# Designing a minibinder against zinc finger CW-type PWWP domain protein 2

This site on zinc finger CW-type PWWP domain protein 2, from ray-finned fish (Actinopteri), mixes exposed aromatic and aliphatic side chains with charged loops and open backbone edges. A binder has to cover the greasy patches without stranding the polar groups between them. The structures here are computed, and every effect on binding is a computational prediction, not an experimental measurement.

Target sequence: MDLNASESEASYLMAKIWIQCDSQDCLKWRLVPHKDTIDLDRKKPWYCHMNQDPFYSHCSVPEEKFPNEADLREHGLKFVYSKLPVGSLVMIKASKWPRWPAILCPDPCSGNYLHFGLDGHIEEYHAEFLGNPHSRFWASVKHIDHFHIPTVEVGLHK

Starting binder: MAGILYKNLNLLERNRERYDELFKKFFPESFEGIEELLELFGDDEEFALEKFAEVVAEELPQPEEEEAVLVPIP

Here is the predicted structure of the unmutated complex.
Amino acid sequence: MDLNASESEASYLMAKIWIQCDSQDCLKWRLVPHKDTIDLDRKKPWYCHMNQDPFYSHCSVPEEKFPNEADLREHGLKFVYSKLPVGSLVMIKASKWPRWPAILCPDPCSGNYLHFGLDGHIEEYHAEFLGNPHSRFWASVKHIDHFHIPTVEVGLHK
Amino acid sequence: MAGILYKNLNLLERNRERYDELFKKFFPESFEGIEELLELFGDDEEFALEKFAEVVAEELPQPEEEEAVLVPIP
């Protein structure tokens, strides 16, 4: 593998984000430059024809083939999987504060919602506290609980 | 840095106002002054937070898939 070509392709792949067409007859996933998503109104539906890439701007076009793991490794890339997707409601114990609910979301400055440690494992999530104002911060995974329990035990929490 | 990440972003943005409505229902005083009230919170608030989370899980659509994030190999 040519290292210069690999770095070029790695940069290209890392600049993309998946968006799903909201047409019920389509629902295809499109790779869109992250920069093109910054000004989208995410409360409104998105459709293939809104894609700025003319090769993938129509519902009739098949989904772009994404490199498999072997191809990604050739470009110096890998997938890391998070069990806490964007939009997860979590409880965060920050320093001397009580546990407080927050929503995992991208940092608007970087566009990332994950930070990785030196060993390649997820070390921090970006979160926004519920309430007013919606304070943002990077929380260590050690301080995050996610809600697994639909049932609450009466009395023992007091 | 970016990855295959954001199918859940549309869900999050559609849910934001609903999160605020539900949170305000459970914690009306806290909604407007969270930084001041965080210094006052104790165990009673922990129980209420658990109930709030339970309601959110039942009333709002939740993210359904793992996020796959593309990163450089060290």

The binder has 74 residues, arranged as three helices and a C-terminal strand. Each variant is built on the running best and compared with it.

## The strand and the helical contacts

The first variant, with L49I in helix 3, E67I in the strand and I73T just beyond it, scores far below the starting design. Ile49 touches the target's Trp100 instead of Met91 and Pro101, and Thr73 keeps its backbone pairing with target Gly76 but loses Arg73. Ile67 gives up the glutamate's hydrogen bonds to the backbone of target Ser82 and Val86. That loosened strand is a plausible cost, though the substitutions cannot be separated.

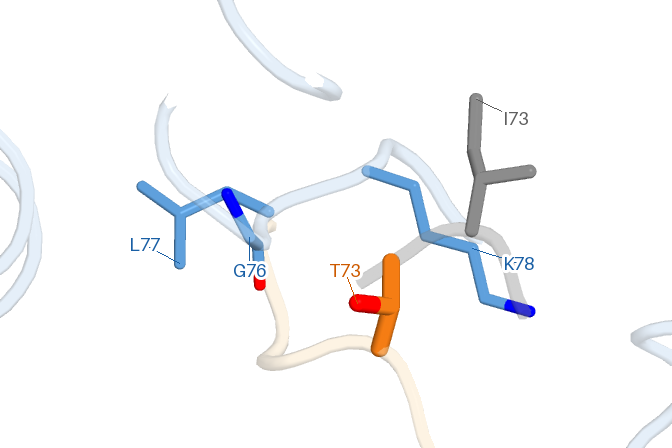
I73T by target Gly76, Leu77 and Lys78, with the old binder overlaid on the new pose; the old side chain is gray, the new one orange and target residues blue. Each close-up shows one of several predicted models, with close polar atoms joined by dashes; the description keeps to bonds found in a majority of the models.

Y6G, L9E and L12E, all in helix 1, together give a poorer predicted binder. Gly6 loses the tyrosine's packing on target Ile17 and Pro106, Glu9 loses Val86 and Pro106, and Glu12 loses Ile103. The pose also shifts. Removing a ring and putting carboxylates against a largely nonpolar surface probably leaves the helix less well seated.

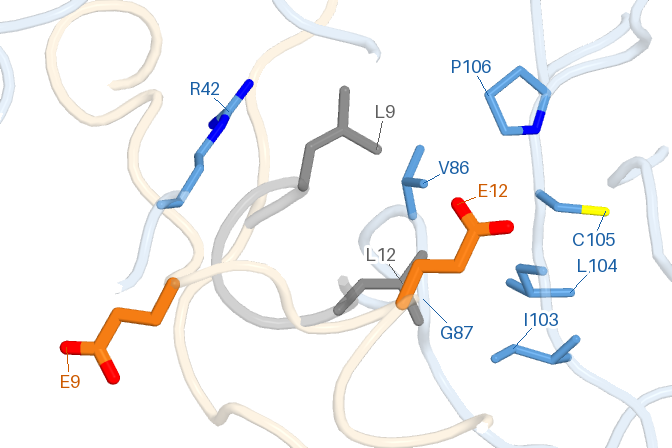
L12E and L9E among target Arg42, Val86, Gly87, Ile103, Cys105 and Pro106.

K7R with L9I, in the same helix, is predicted to be neutral. Arg7 lies on the target's Trp29 as the lysine does, and Ile9 keeps the leucine's contacts with target Arg42, Val86 and Pro106. Both preserve the side chain's character, which seems to be enough here.

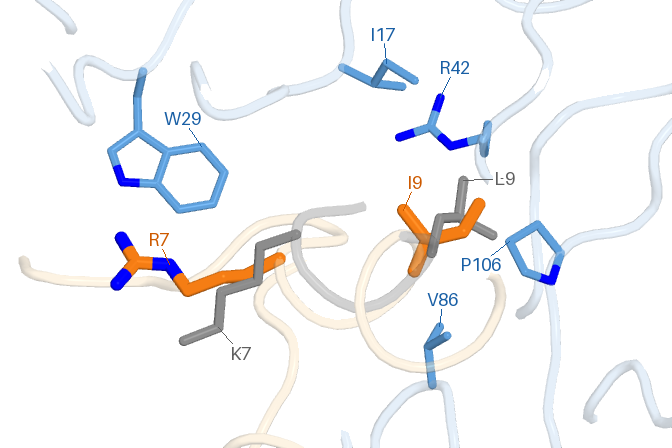
L9I and K7R with target Ile17, Trp29, Arg42, Val86 and Pro106.

A variant combining F41P in the loop after helix 2, E50K in helix 3 and E67D in the strand scores about level with the running best. Pro41 retains target Pro98 but not Trp100, and position 50 has no lasting contact with either charge. Asp67 preserves the bonds to target Ser82 and Val86 and adds one to Tyr113, so a shorter carboxylate appears able to do the job.

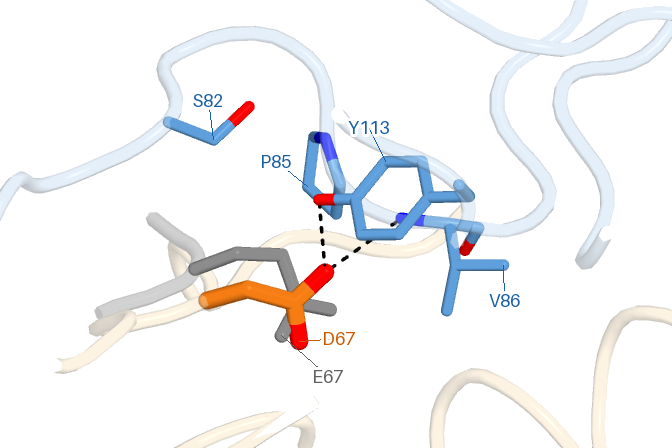
E67D beside target Ser82, Pro85, Val86 and Tyr113.

I4Y in the N-terminal loop and D43Q in helix 3 also make no appreciable difference to predicted binding. Ile4 only grazes the target's Trp18, and the tyrosine finds no stable partner. Position 43 stays clear of the target either way, so little is gained or lost. The starting design remains the running best.

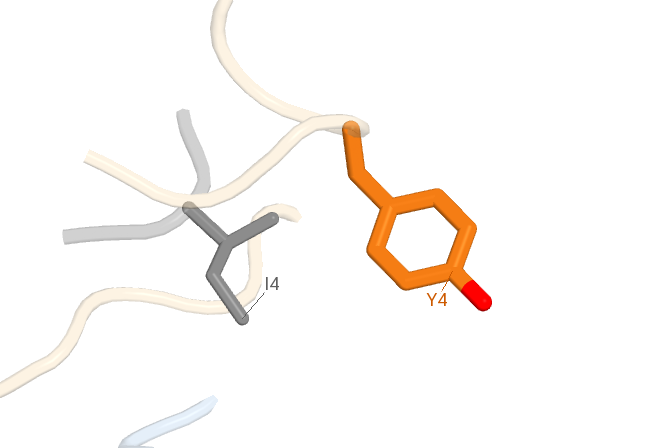
I4Y, with the old binder overlaid on the new pose and no target residue near enough to draw.

## Helix 1 and the N-terminal loop

N10R in helix 1, paired with E54K in helix 3, is computed to be favorable. Asn10 hardly reaches the target's Arg42, whereas the long, cationic Arg10 forms a salt bridge with target Asp22 and hydrogen bonds to the backbone of Arg42 and Lys44. Lys54 drops the glutamate's contact with target Pro150. Meanwhile, binder Ile4 and Tyr6 gain backbone pairing with target Trp18. The new contacts cluster near the arginine, but neither substitution is tested alone. This variant becomes the running best, and both are carried forward.

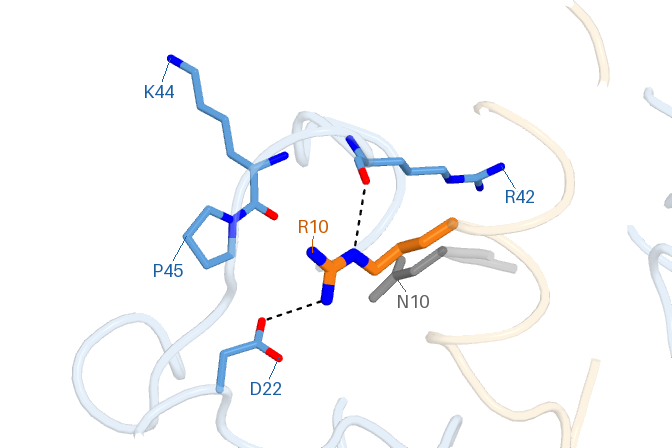
N10R with target Asp22, Arg42, Lys44 and Pro45.

Y6E in helix 1 with L38F in helix 2 scores about the same as this new running best. Tyr6 now spreads over target Ile17, Ile19, Thr37, Leu40 and Arg42, with its backbone bonded to Trp18. The glutamate keeps only Ile19 and Arg42, but forms a salt bridge with the latter that may repay the lost packing. Phe38 holds target Trp97 and Pro98 while losing Trp100.

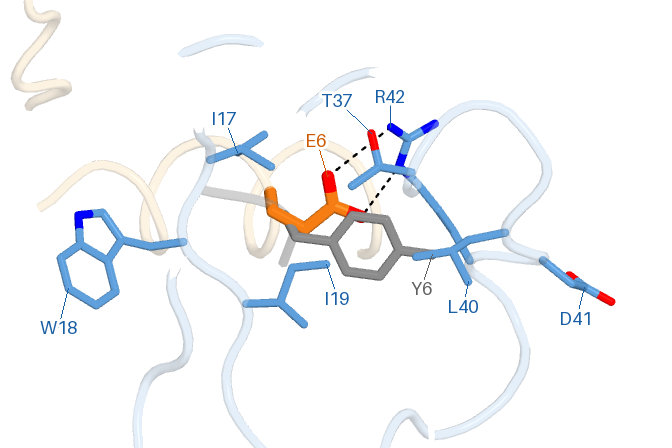
Y6E among target Ile17, Trp18, Ile19, Thr37, Leu40 and Arg42.

The helix 1 substitutions R10Q and R16Y are together predicted to be neutral. Gln10 exchanges the salt bridge with target Asp22 for packing on Ile19 and a hydrogen bond to the backbone of Gln20. Tyr16 replaces a salt bridge to target Glu128 with a hydrogen bond and packing. The backbone pairing with target Trp18 also goes. Apparently neither ion pair is indispensable when other polar contacts take over.

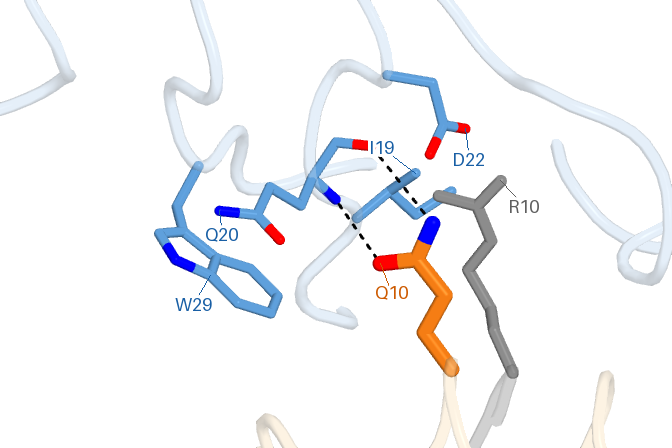
R10Q near target Ile19, Gln20, Asp22 and Trp29, with the old binder overlaid on the new pose.

A2F in the N-terminal loop and N8I in helix 1 yield a much poorer predicted binder. Ala2 rests on the target's Met14, while Phe2 moves onto Trp18, Phe66 and Phe79. Ile8 packs on target Val86, which the asparagine only brushes. In exchange, binder Ile4 and Leu5 lose their hold on Trp18, and Leu9 leaves Val86. The new hydrophobic groups may displace their neighbors, but the contacts do not fully explain so large a drop.

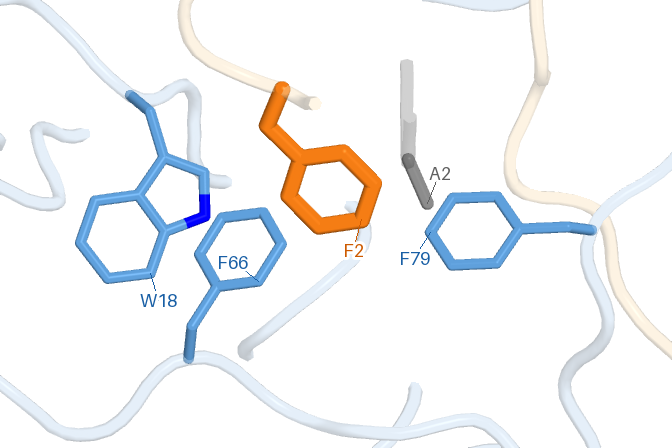
A2F against target Trp18, Phe66 and Phe79, with the old binder overlaid on the new pose.

## The approach to the strand

P63Y and E65F, in the loop before the strand, are computed to be unfavorable. Tyr63 covers the same target residues as the proline, Pro85, Gly87 and Ser88, and Phe65 remains as peripheral as the glutamate. Farther away, binder Ile34 loses its backbone bond to target Asn132. The rings add little surface contact, and the proline's rigidity may be missed.

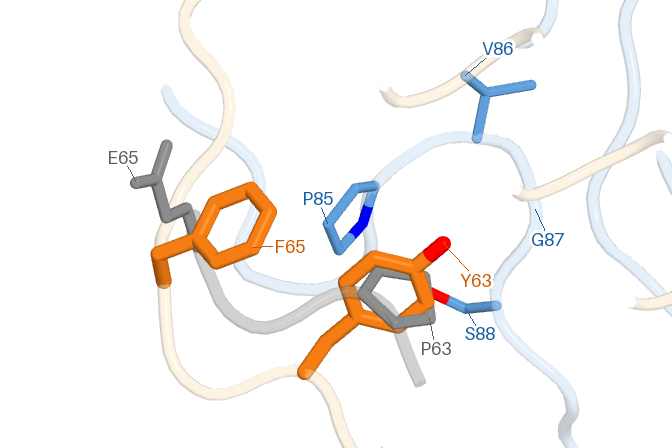
P63Y and E65F by target Pro85, Val86, Gly87 and Ser88, with the old binder overlaid on the new pose.

Combining R10H in helix 1 with E66Y and E67H at the strand's entrance is predicted to be strongly deleterious. His10 touches target Trp46 but makes none of the arginine's polar bonds, and Tyr66 moves from target Ser82 and Lys83 to Tyr81. His67 keeps the backbone pairing with Ser82 yet loses the glutamate's hydrogen bonds to Val86 and Tyr113. Polar anchoring thus weakens in separate regions, and either may matter.

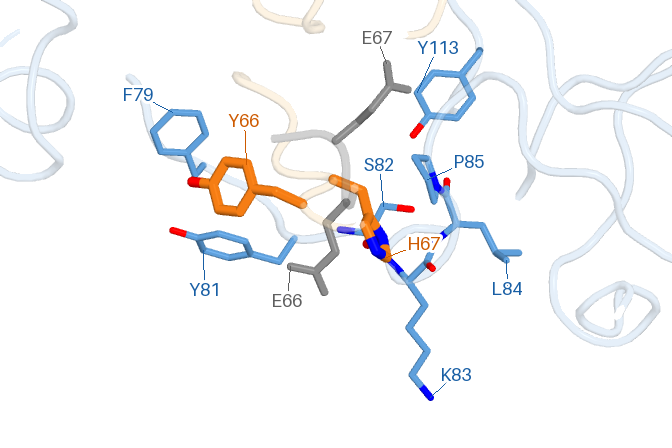
E67H and E66Y along target Phe79, Tyr81, Ser82, Lys83, Pro85 and Tyr113.

With R10F and E17Q in helix 1 and E67Q in the strand, the design scores below the running best. Phe10 has no persistent target contact, and Gln17 forfeits the salt bridge to target Lys43. Gln67 still bonds to target Ser82 and Val86 but only packs against Tyr113. An amide can evidently mimic part of the carboxylate's role, while the helix gets nothing back for its lost ion pairs.

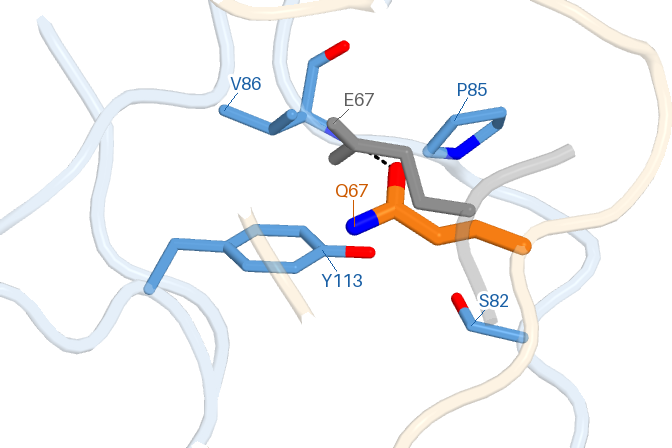
E67Q beside target Ser82, Pro85, Val86 and Tyr113.

## The two ends and the helices between

G3N in the N-terminal loop, Y19G in helix 1 and V69I in the strand make a better predicted binder. Asn3 keeps the glycine's backbone pairing with target Lys16, adds a hydrogen bond to Trp18 and packs on Trp18 and Phe66. Ile69 stays paired with target Val80 and extends its packing from Leu114 to Tyr113. Gly19 surrenders the tyrosine's packing on target Ile103 and Leu130, although binder Asn15 gains Leu89 nearby. Closer fits at both ends may outweigh the missing ring, but no single substitution can be credited. All three enter the running best.

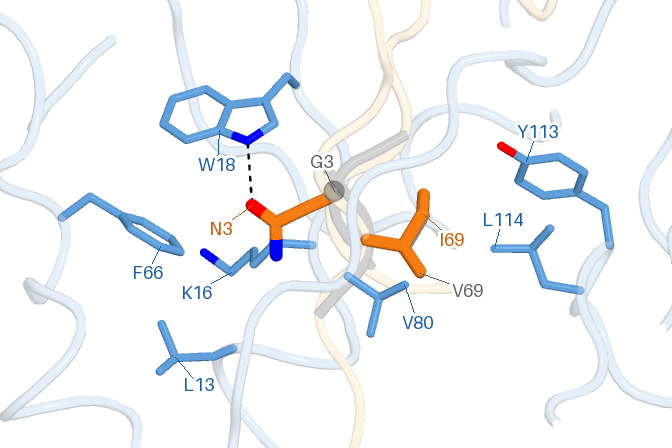
V69I and G3N with target Leu13, Lys16, Trp18, Phe66, Val80, Tyr113 and Leu114.

Y6D in helix 1 plus E67S in the strand scores far below that design. Asp6 trades most of the ring's packing for a salt bridge with target Arg42, much as glutamate does in the earlier neutral variant. Ser67 keeps its pairing with target Ser82 but loses the bonds to Val86 and Tyr113, probably because it is too short. Suspicion therefore falls on position 67, although aspartate at 6 could contribute.

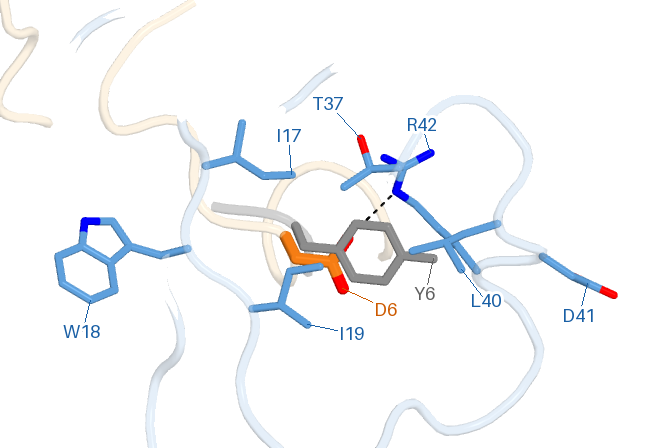
Y6D among target Ile17, Trp18, Ile19, Thr37, Leu40 and Arg42.

E32Y in the loop before helix 2, together with L49F in helix 3, is predicted to be deleterious. Position 32 only skims target Asn132 with either side chain. Leu49 fits against target Pro98, Trp100 and Pro101, whereas Phe49 keeps just Trp100. Isoleucine also loses Pro101 here, suggesting that leucine's shape matters as well as its hydrophobicity.

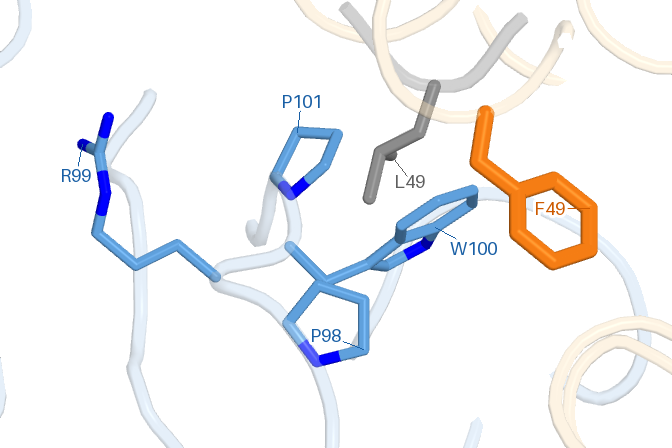
L49F against target Pro98, Arg99, Trp100 and Pro101.

L60V and E66N, both in the loop before the strand, are computed to be unfavorable. The smaller Val60 still meets target Leu89, but Asn66 has only marginal contact with target Ser82 and Lys83, where the glutamate packs. Binder Val56 also loses target Leu130. Shorter side chains and the loss of a negative charge near the lysine may loosen this loop.

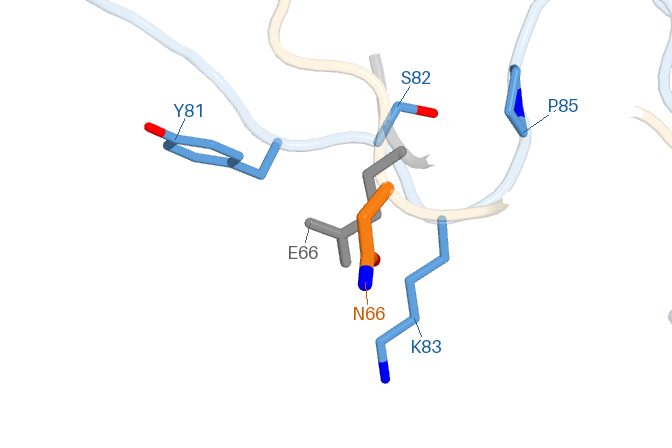
E66N near target Tyr81, Ser82, Lys83 and Pro85.

N15E in helix 1 with I73V beyond the strand gives a poorer predicted binder. Glu15 keeps target Ile103 but swaps Leu89 for Gly87, bringing a charge to a nonpolar patch. Val73 retains the pairing with target Gly76 but, like threonine, no longer touches Arg73. Isoleucine's extra carbon may be useful, though neither replacement is tested alone.

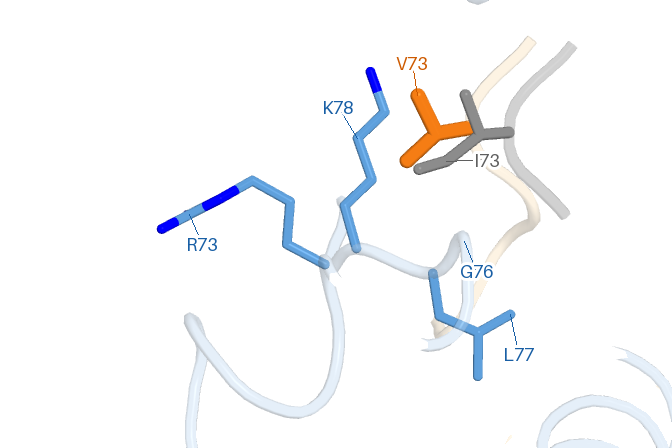
I73V by target Arg73, Gly76, Leu77 and Lys78.

## The whole interface

The best design overall carries G3N, N10R, Y19G, E54K and V69I. It scores far above the start, and its interface is predicted with confidence.

Final binder: MANILYKNLRLLERNRERGDELFKKFFPESFEGIEELLELFGDDEEFALEKFAKVVAEELPQPEEEEAILVPIP

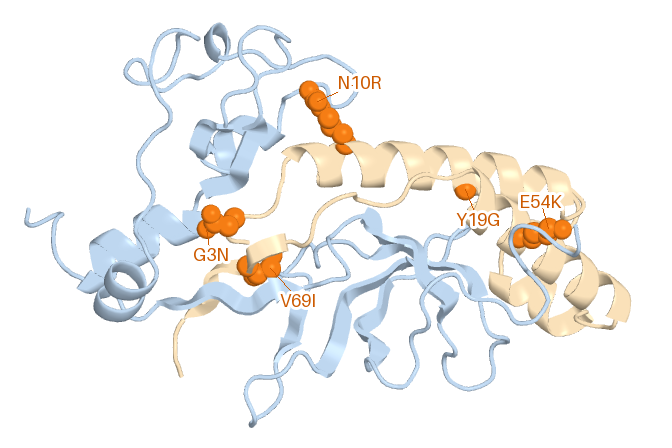
The final complex, with the target pale blue, the binder pale orange and the side chains that differ from the start as orange spheres.

The predictions favor a binder that pairs backbone with the target at both ends, along Lys16 and Trp18 and from Gly76 to Ser82, with hydrophobic packing in between. On the binder, that means aliphatic residues at 9 and 12 for the target's Ile103 to Pro106, leucine at 49 for Pro98, Trp100 and Pro101, and isoleucine at 69 and 73. Tyrosine suits position 6, though glutamate is tolerated.

Among the binder's polar positions, the models favor a carboxylate at 67 that reaches target Val86 and Tyr113, arginine or glutamine at 10, asparagine at 3 and glutamate at 17 and 66. They disfavor acids at 9, 12 and 15, rings at 10, losing the acid at 67, and added aromatic bulk at 2, 49, 63 or 65. Because the substitutions come in groups, these preferences remain inferences, best supported where several variants agree, as at position 67.